Q: The target is a DUF4198 domain-containing protein from a Solirubrobacterales bacterium: MPATFVIRAGERLSPSSVSSPAFLAVQLTVVSADGRPHRGLLRAPKAYSLSVASGGRASVLVPGLRAGRYGLEIDGARRGTLIIGAAPGP

The starting nanobody, numbered sequentially along its chain, is: QVQLQESGGGLVQAGGSLRLSCAASGNIYRIYAMGWYRQAPGKEREFVAGITSDGDTDYADSVKGRFTISRDNAKNTVYLQMNSLKPEDTAVYYCAVVASLRGSPGRFSTYWGQGTQVTVSS

In silico complex, binder last:
Amino acid sequence: MPATFVIRAGERLSPSSVSSPAFLAVQLTVVSADGRPHRGLLRAPKAYSLSVASGGRASVLVPGLRAGRYGLEIDGARRGTLIIGAAPGP
Amino acid sequence: QVQLQESGGGLVQAGGSLRLSCAASGNIYRIYAMGWYRQAPGKEREFVAGITSDGDTDYADSVKGRFTISRDNAKNTVYLQMNSLKPEDTAVYYCAVVASLRGSPGRFSTYWGQGTQVTVSS
């Protein structure tokens, strides 16, 4: 299952959240569309890192996750969310 | 290069029980997650239950308390115990397995079973 985030000027992600099914493999892709290199980090039970070249893209495979909301950091700041299955209730 | 053998489906009266099995075989390096999805006629495929390699489980709200997922790691097999079955549980049940293959241990994919029919009569 693809999940793609594009880094825009001001390190804003488009989209800021992506949904994927639970317990299925996800290909997480981060694209540099601001002409700068970036480091991505998905905060799941295991952290998944990406090094994105200037104007490039990087992908990492994320094995099936239980339902939840998982933060995506760009250059150390929370910028996006990977939403897996039904989000946990309040 | 992963083969999934599903079994345990069939016809059952409402209130009854069934146990689904899914055995994964082939050139498997590692299994990361296993689970069950289902699809009723005219509906989208929906999540039923899942289990990670660490034993963490989740269930769809519609089956919580009635269905139990478990796995036998030695046999690469996932089970779905379905109790208190309702006509609304009627669907084709698909096993899903996230695994990597020998020779490509850093690359993994989702593999799907062919599906097994569960029919719950009232």

A: The structures and binding effects here are model predictions, and experiments might show something different.

Q: What does Gly106→Ile + Phe108→Ile do in the binder's CDR3?

A: Predicted binding is essentially unchanged. Phe108 lies against the target's Ala25, Leu61, Val62 and Pro63, while the smaller isoleucine keeps only Leu61 and Pro63. Position 106 just grazes Leu61 either way. The aromatic ring seems dispensable, but the starting design stays.

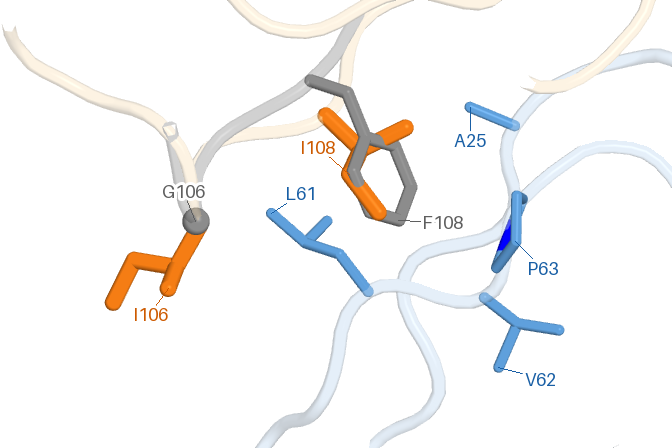
Phe108→Ile + Gly106→Ile near the target's Ala25, Leu61, Val62 and Pro63, with old side chains gray, new ones orange and target residues blue. Here and below, any dashes link polar atoms that lie close in one sampled model; the description keeps to bonds found in a majority of the models.

Q: And Ser109→Asp, also in CDR3?

A: It is predicted to be neutral and is not kept. Serine and aspartate both only brush the target's Ala25, so this peripheral spot appears to tolerate a charge.

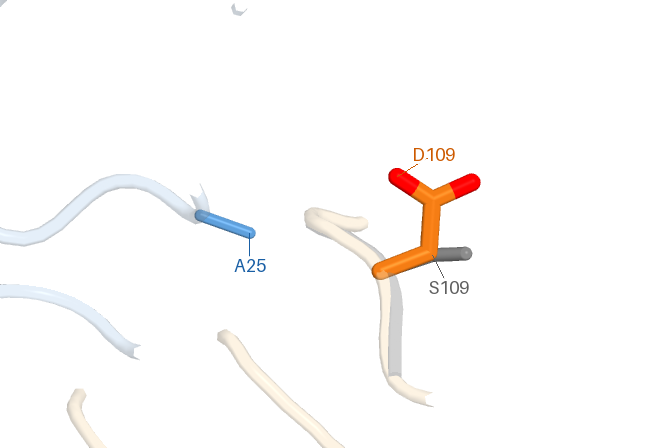
Ser109→Asp beside the target's Ala25.

Q: How does Ala33→Pro fare in CDR1?

A: This substitution is predicted to be harmless, with no gain to carry forward. Alanine hardly reaches the target's Phe23 and Gly64, whereas proline rests against both and against Pro63. More contact does not automatically make a better design.

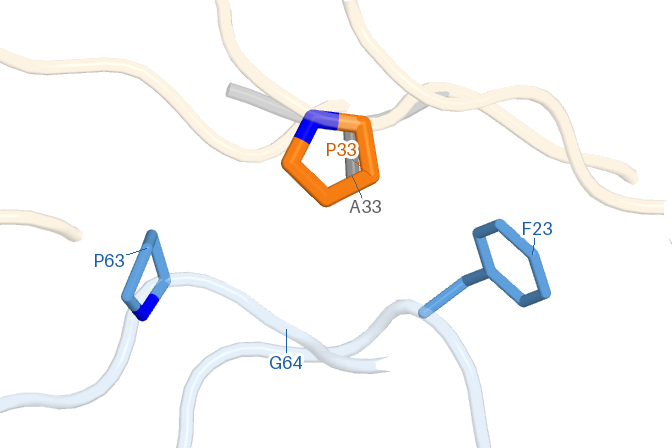
Ala33→Pro with the target's Phe23, Pro63 and Gly64.

Q: What about Tyr32→Asn in CDR1 + Thr52→Gly in CDR2?

A: Predicted affinity falls sharply, and the mutant has no reliable bound arrangement. Tyr32 normally covers the target's Pro63, and Thr52 meets its Phe23. Shrinking both probably removes useful nonpolar packing, though their shares of the loss cannot be separated.

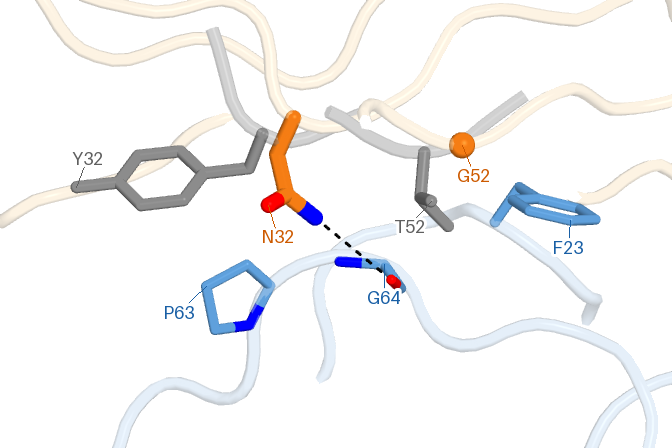
Tyr32→Asn + Thr52→Gly near the target's Phe23, Pro63 and Gly64.

Q: What happens with Thr52→Tyr + Val98→Glu?

A: The pair is predicted to be strongly deleterious, leaving the binder's placement uncertain. Val98, in CDR3, sits among the target's Leu24, Ala25 and Pro63, a nonpolar patch where burying a carboxylate would be costly. Tyrosine at 52 might also crowd the target's Phe23.

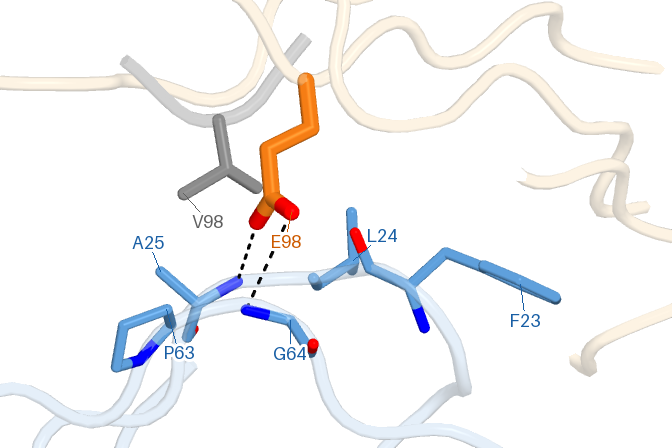
Val98→Glu amid the target's Phe23, Leu24, Ala25, Pro63 and Gly64.

Q: And Gly50→Trp alone, in CDR2?

A: It is expected to reduce affinity greatly, and no convincing complex emerges. Gly50 makes only glancing contact with the target's Phe23, but having no side chain may be what leaves room for that ring. Tryptophan would likely compete for the space.

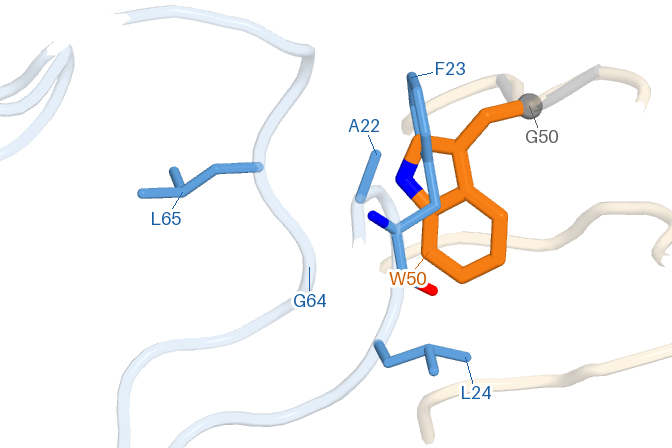
Gly50→Trp laid onto the earlier design's pose, near the target's Ala22, Phe23 and Leu24.

Q: What comes of Thr52→Val + Asp58→Ser, both in CDR2?

A: Predicted binding is greatly reduced, with no dependable docking. Both original residues touch the target's Phe23, and Asp58 also forms a salt bridge with Arg66 and a hydrogen bond to the Ala67 backbone. Valine resembles threonine in shape, so the lost charge is the likelier cause, although neither substitution is tested alone.

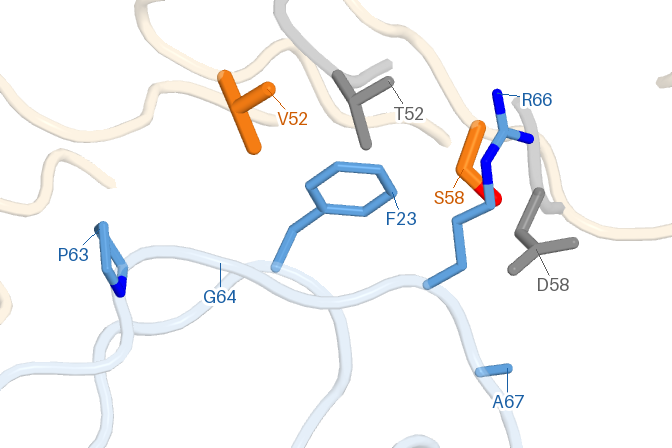
Thr52→Val + Asp58→Ser near the target's Phe23, Arg66 and Ala67.

Q: How about Tyr32→Gly + Gly50→Phe + Asp56→Asn?

A: This mutant is predicted to be very harmful, and its position on the target is unresolved. It removes the ring covering the target's Pro63, adds bulk beside Phe23, and neutralizes a CDR2 residue at the fringe of Arg66. Any of these could contribute.

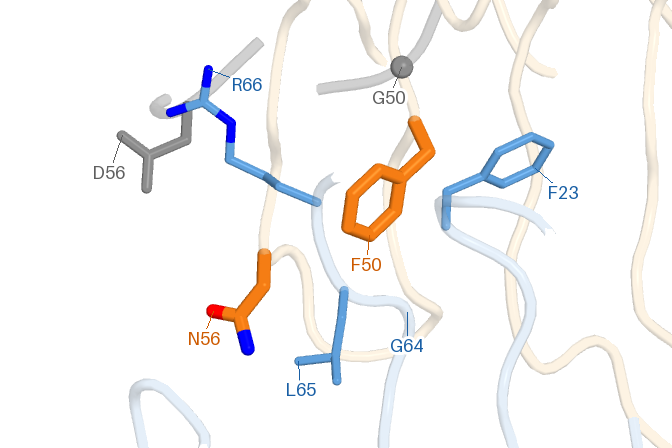
Gly50→Phe + Asp56→Asn near the target's Phe23 and Arg66.

Q: What does Val98→Ala do by itself?

A: Predicted affinity plainly falls. Alanine keeps the target's Ala25 but no longer reaches Leu24 or Pro63. The binder's Thr110 picks up contact with Leu24, while its Asp58 loses the hydrogen bond to Ala67. Valine's branched side chain apparently fills this patch better.

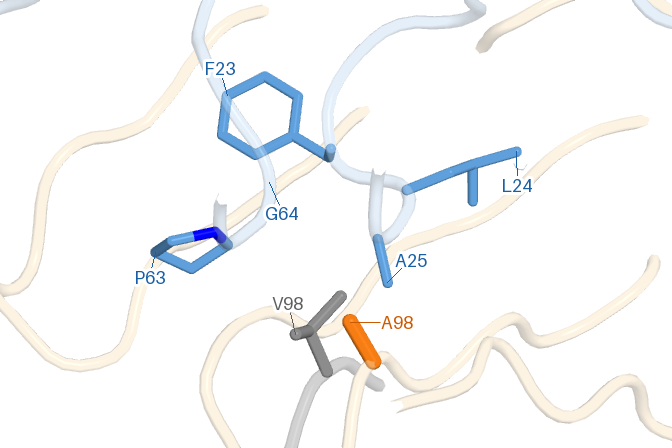
Val98→Ala with the target's Leu24, Ala25 and Pro63.

Q: And Val98→His + Ser109→Tyr?

A: Together they are expected to reduce affinity severely, and the binder finds no well-defined seat. Histidine brings a larger, polar ring to valine's nonpolar patch, a plausible mismatch. Tyrosine's effect at the edge of the target's Ala25 cannot be separated from that.

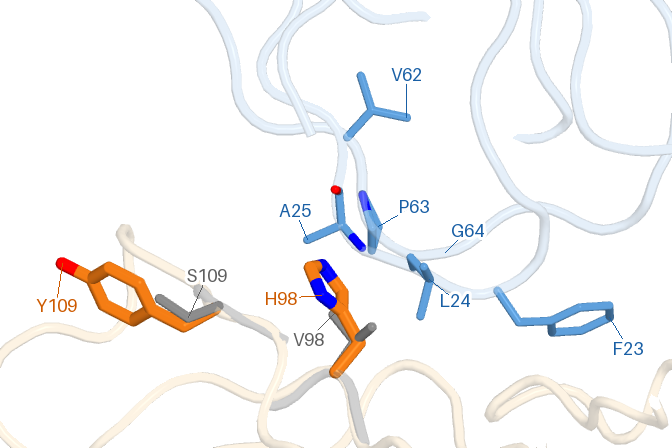
Val98→His + Ser109→Tyr laid onto the earlier design's pose, near the target's Leu24, Ala25 and Pro63.

Q: What if Ala33→Pro + Val98→Ala are combined?

A: The combination is predicted to be highly deleterious, more so than Val98→Ala alone, and gives no trustworthy complex. Proline's extra packing on the target's Phe23 and Pro63 evidently cannot replace valine's. Its rigidity may become a liability once the neighboring patch is weakened.

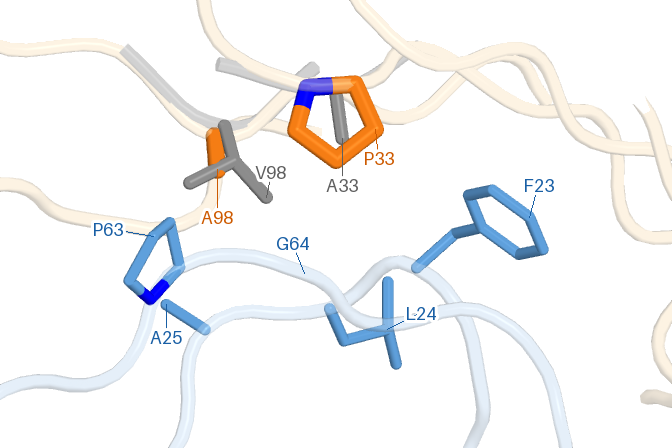
Ala33→Pro + Val98→Ala laid onto the earlier design's pose, near the target's Phe23, Leu24 and Pro63.

Q: What about Thr57→Tyr in CDR2 + Ser109→Asp?

A: Predicted binding is improved, and this replaces the starting design as the best design so far. The contacts do not explain why: position 57 still only skims the target's Phe23 and Arg66, position 109 skims Ala25, and the binder's Asp58 loses its hydrogen bond to Ala67. Since Asp109 alone is neutral, the gain probably needs Tyr57, by itself or in combination.

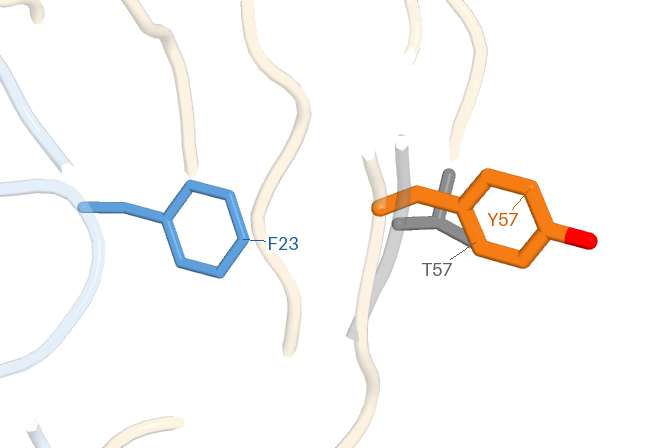
Thr57→Tyr beside the target's Phe23.

Q: On that background, what does Gly50→Tyr do?

A: Predicted affinity drops steeply, so glycine stays. Tyrosine does press against the target's Phe23 and Arg66, where glycine hardly reaches, but the binder's Asp58 loses its contact with Phe23. As with tryptophan, a large ring here seems to disturb the existing fit.

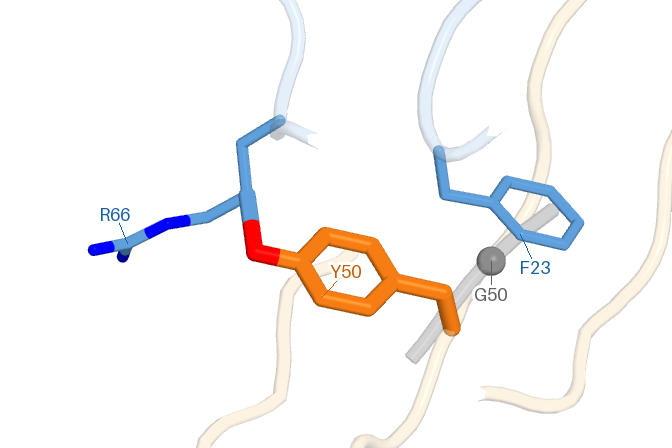
Gly50→Tyr with the target's Phe23 and Arg66.

Q: And Tyr32→Arg + Ala33→Thr + Val98→Tyr?

A: These are predicted to be very harmful, with no credible binding geometry. Arginine replaces the ring on the target's Pro63, threonine adds bulk near Phe23 and Gly64, and tyrosine may overfill valine's place by Leu24 and Ala25. No single substitution can be blamed.

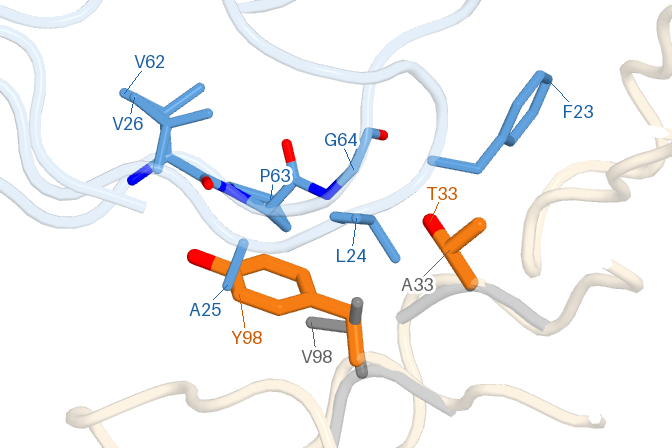
Val98→Tyr + Ala33→Thr laid onto the earlier design's pose, near the target's Phe23, Leu24, Ala25 and Pro63.

Q: What is the effect of Phe108→Gly?

A: It is expected to enhance affinity, and the mutant becomes the best design so far. Glycine gives up the ring's contacts with the target's Ala25, Val62 and Pro63 and only grazes Leu61. However, the binder's Tyr32 now reaches Leu61, and its Asp58 regains a salt bridge with Arg66. Removing the bulk may let the rest of the interface settle more closely, which fits the earlier tolerance of isoleucine.

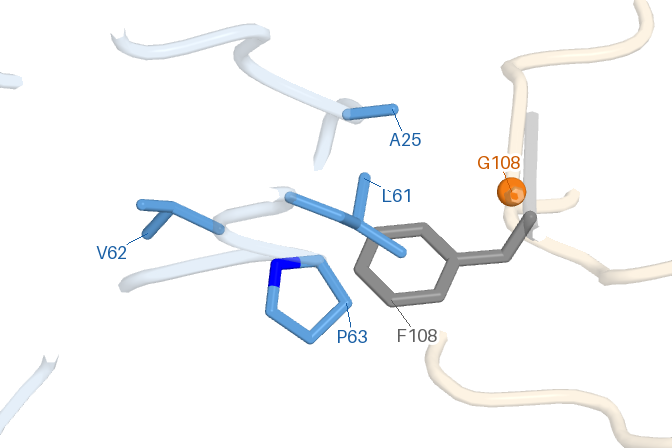
Phe108→Gly near the target's Ala25, Leu61, Val62 and Pro63.

Q: How does Asp56→Ser + Tyr57→Thr compare with that?

A: Predicted binding is much reduced, and neither is kept. By now Asp56 forms a salt bridge with the target's Arg66, which serine can touch but cannot match in charge. The binder also loses the Asp58 salt bridge and Tyr32's contact with Leu61. Weaker charge pairing is a reasonable explanation, but reverting position 57 may matter too, though it stays marginal to Phe23 and Arg66.

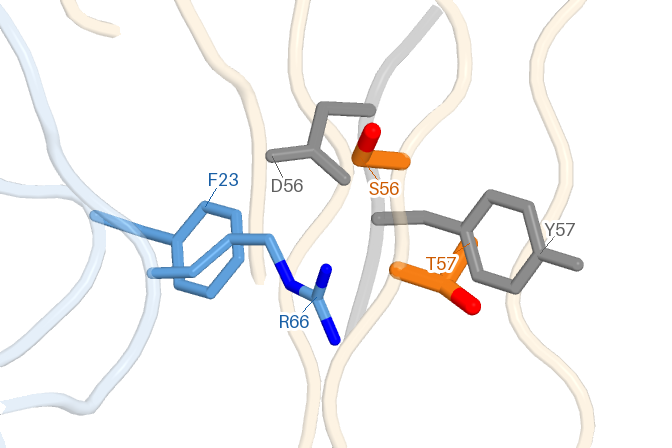
Asp56→Ser + Tyr57→Thr near the target's Phe23 and Arg66.

Q: What about Tyr29→Phe in CDR1 + Ala96→Thr + Gly106→Leu in CDR3?

A: The set is predicted to be beneficial and is carried forward. Thr96 nestles against the target's Leu24, which alanine scarcely reaches. Position 29 has no persistent target contact before or after, and Leu106 gains only a light touch on Leu61. Fuller packing around Leu24 is a plausible reason, but no mutant isolates it.

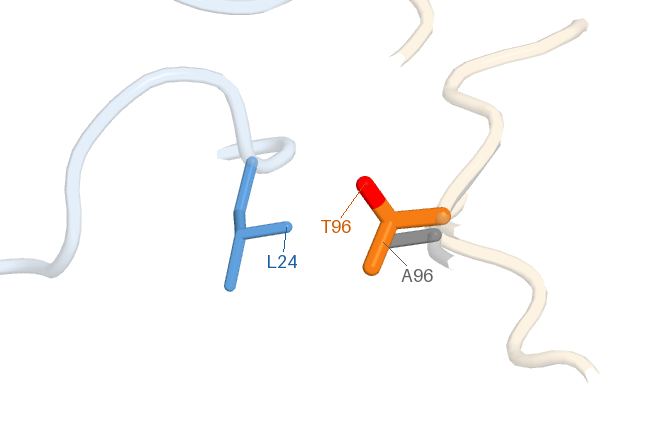
Ala96→Thr beside the target's Leu24.

Q: Which design is best overall?

A: That last mutant, which carries Tyr29→Phe + Thr57→Tyr + Ala96→Thr + Gly106→Leu + Phe108→Gly + Ser109→Asp. Its predicted binding is greatly improved over the start, and its interface is modelled with confidence.

Its sequence is: QVQLQESGGGLVQAGGSLRLSCAASGNIFRIYAMGWYRQAPGKEREFVAGITSDGDYDYADSVKGRFTISRDNAKNTVYLQMNSLKPEDTAVYYCTVVASLRGSPLRGDTYWGQGTQVTVSS

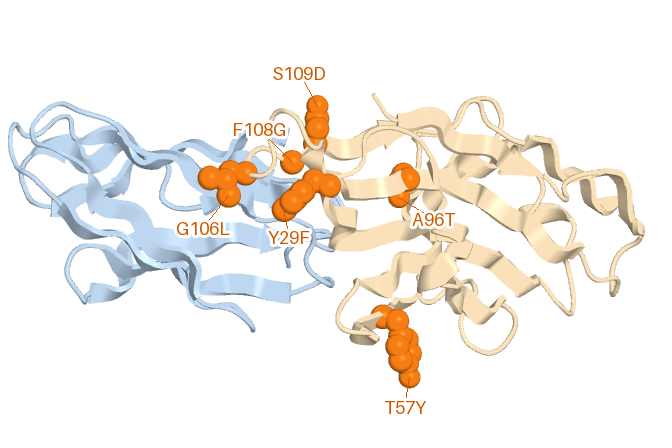
The whole final complex, with the target pale blue, the binder pale orange and side chains that differ from the start as orange spheres.

Q: So what does this target want from a binder?

A: The predictions favor nonpolar packing around the target's loop from Pro21 to Ala25 and its nearby Leu61 and Pro63. The binder's framework supplies part of it: Phe47 meets Ala22 and Phe23, while Tyr37 and Trp112 meet Leu24. Tyr37 and Thr110 also hydrogen-bond to the backbone of the target's Ala22 and Ala25, respectively. These four binder positions are never varied, so their roles rest on contacts alone.

In the binder's loops, the predictions favor compact, branched Val98 against the target's Leu24, Ala25 and Pro63, with Thr96 by Leu24, Thr52 by Phe23, and aromatic Tyr32 over Leu61 and Pro63. Acidic Asp56 and Asp58 pair with the target's Arg66, with Tyr57 retained between them, and glycine suits positions 50 and 108.

They disfavor large rings at binder position 50 and shrinking Val98. Mutants that put charge or bulk at 98, replace Tyr32 or Thr52, or remove either CDR2 acid also fare poorly, though always with other substitutions present.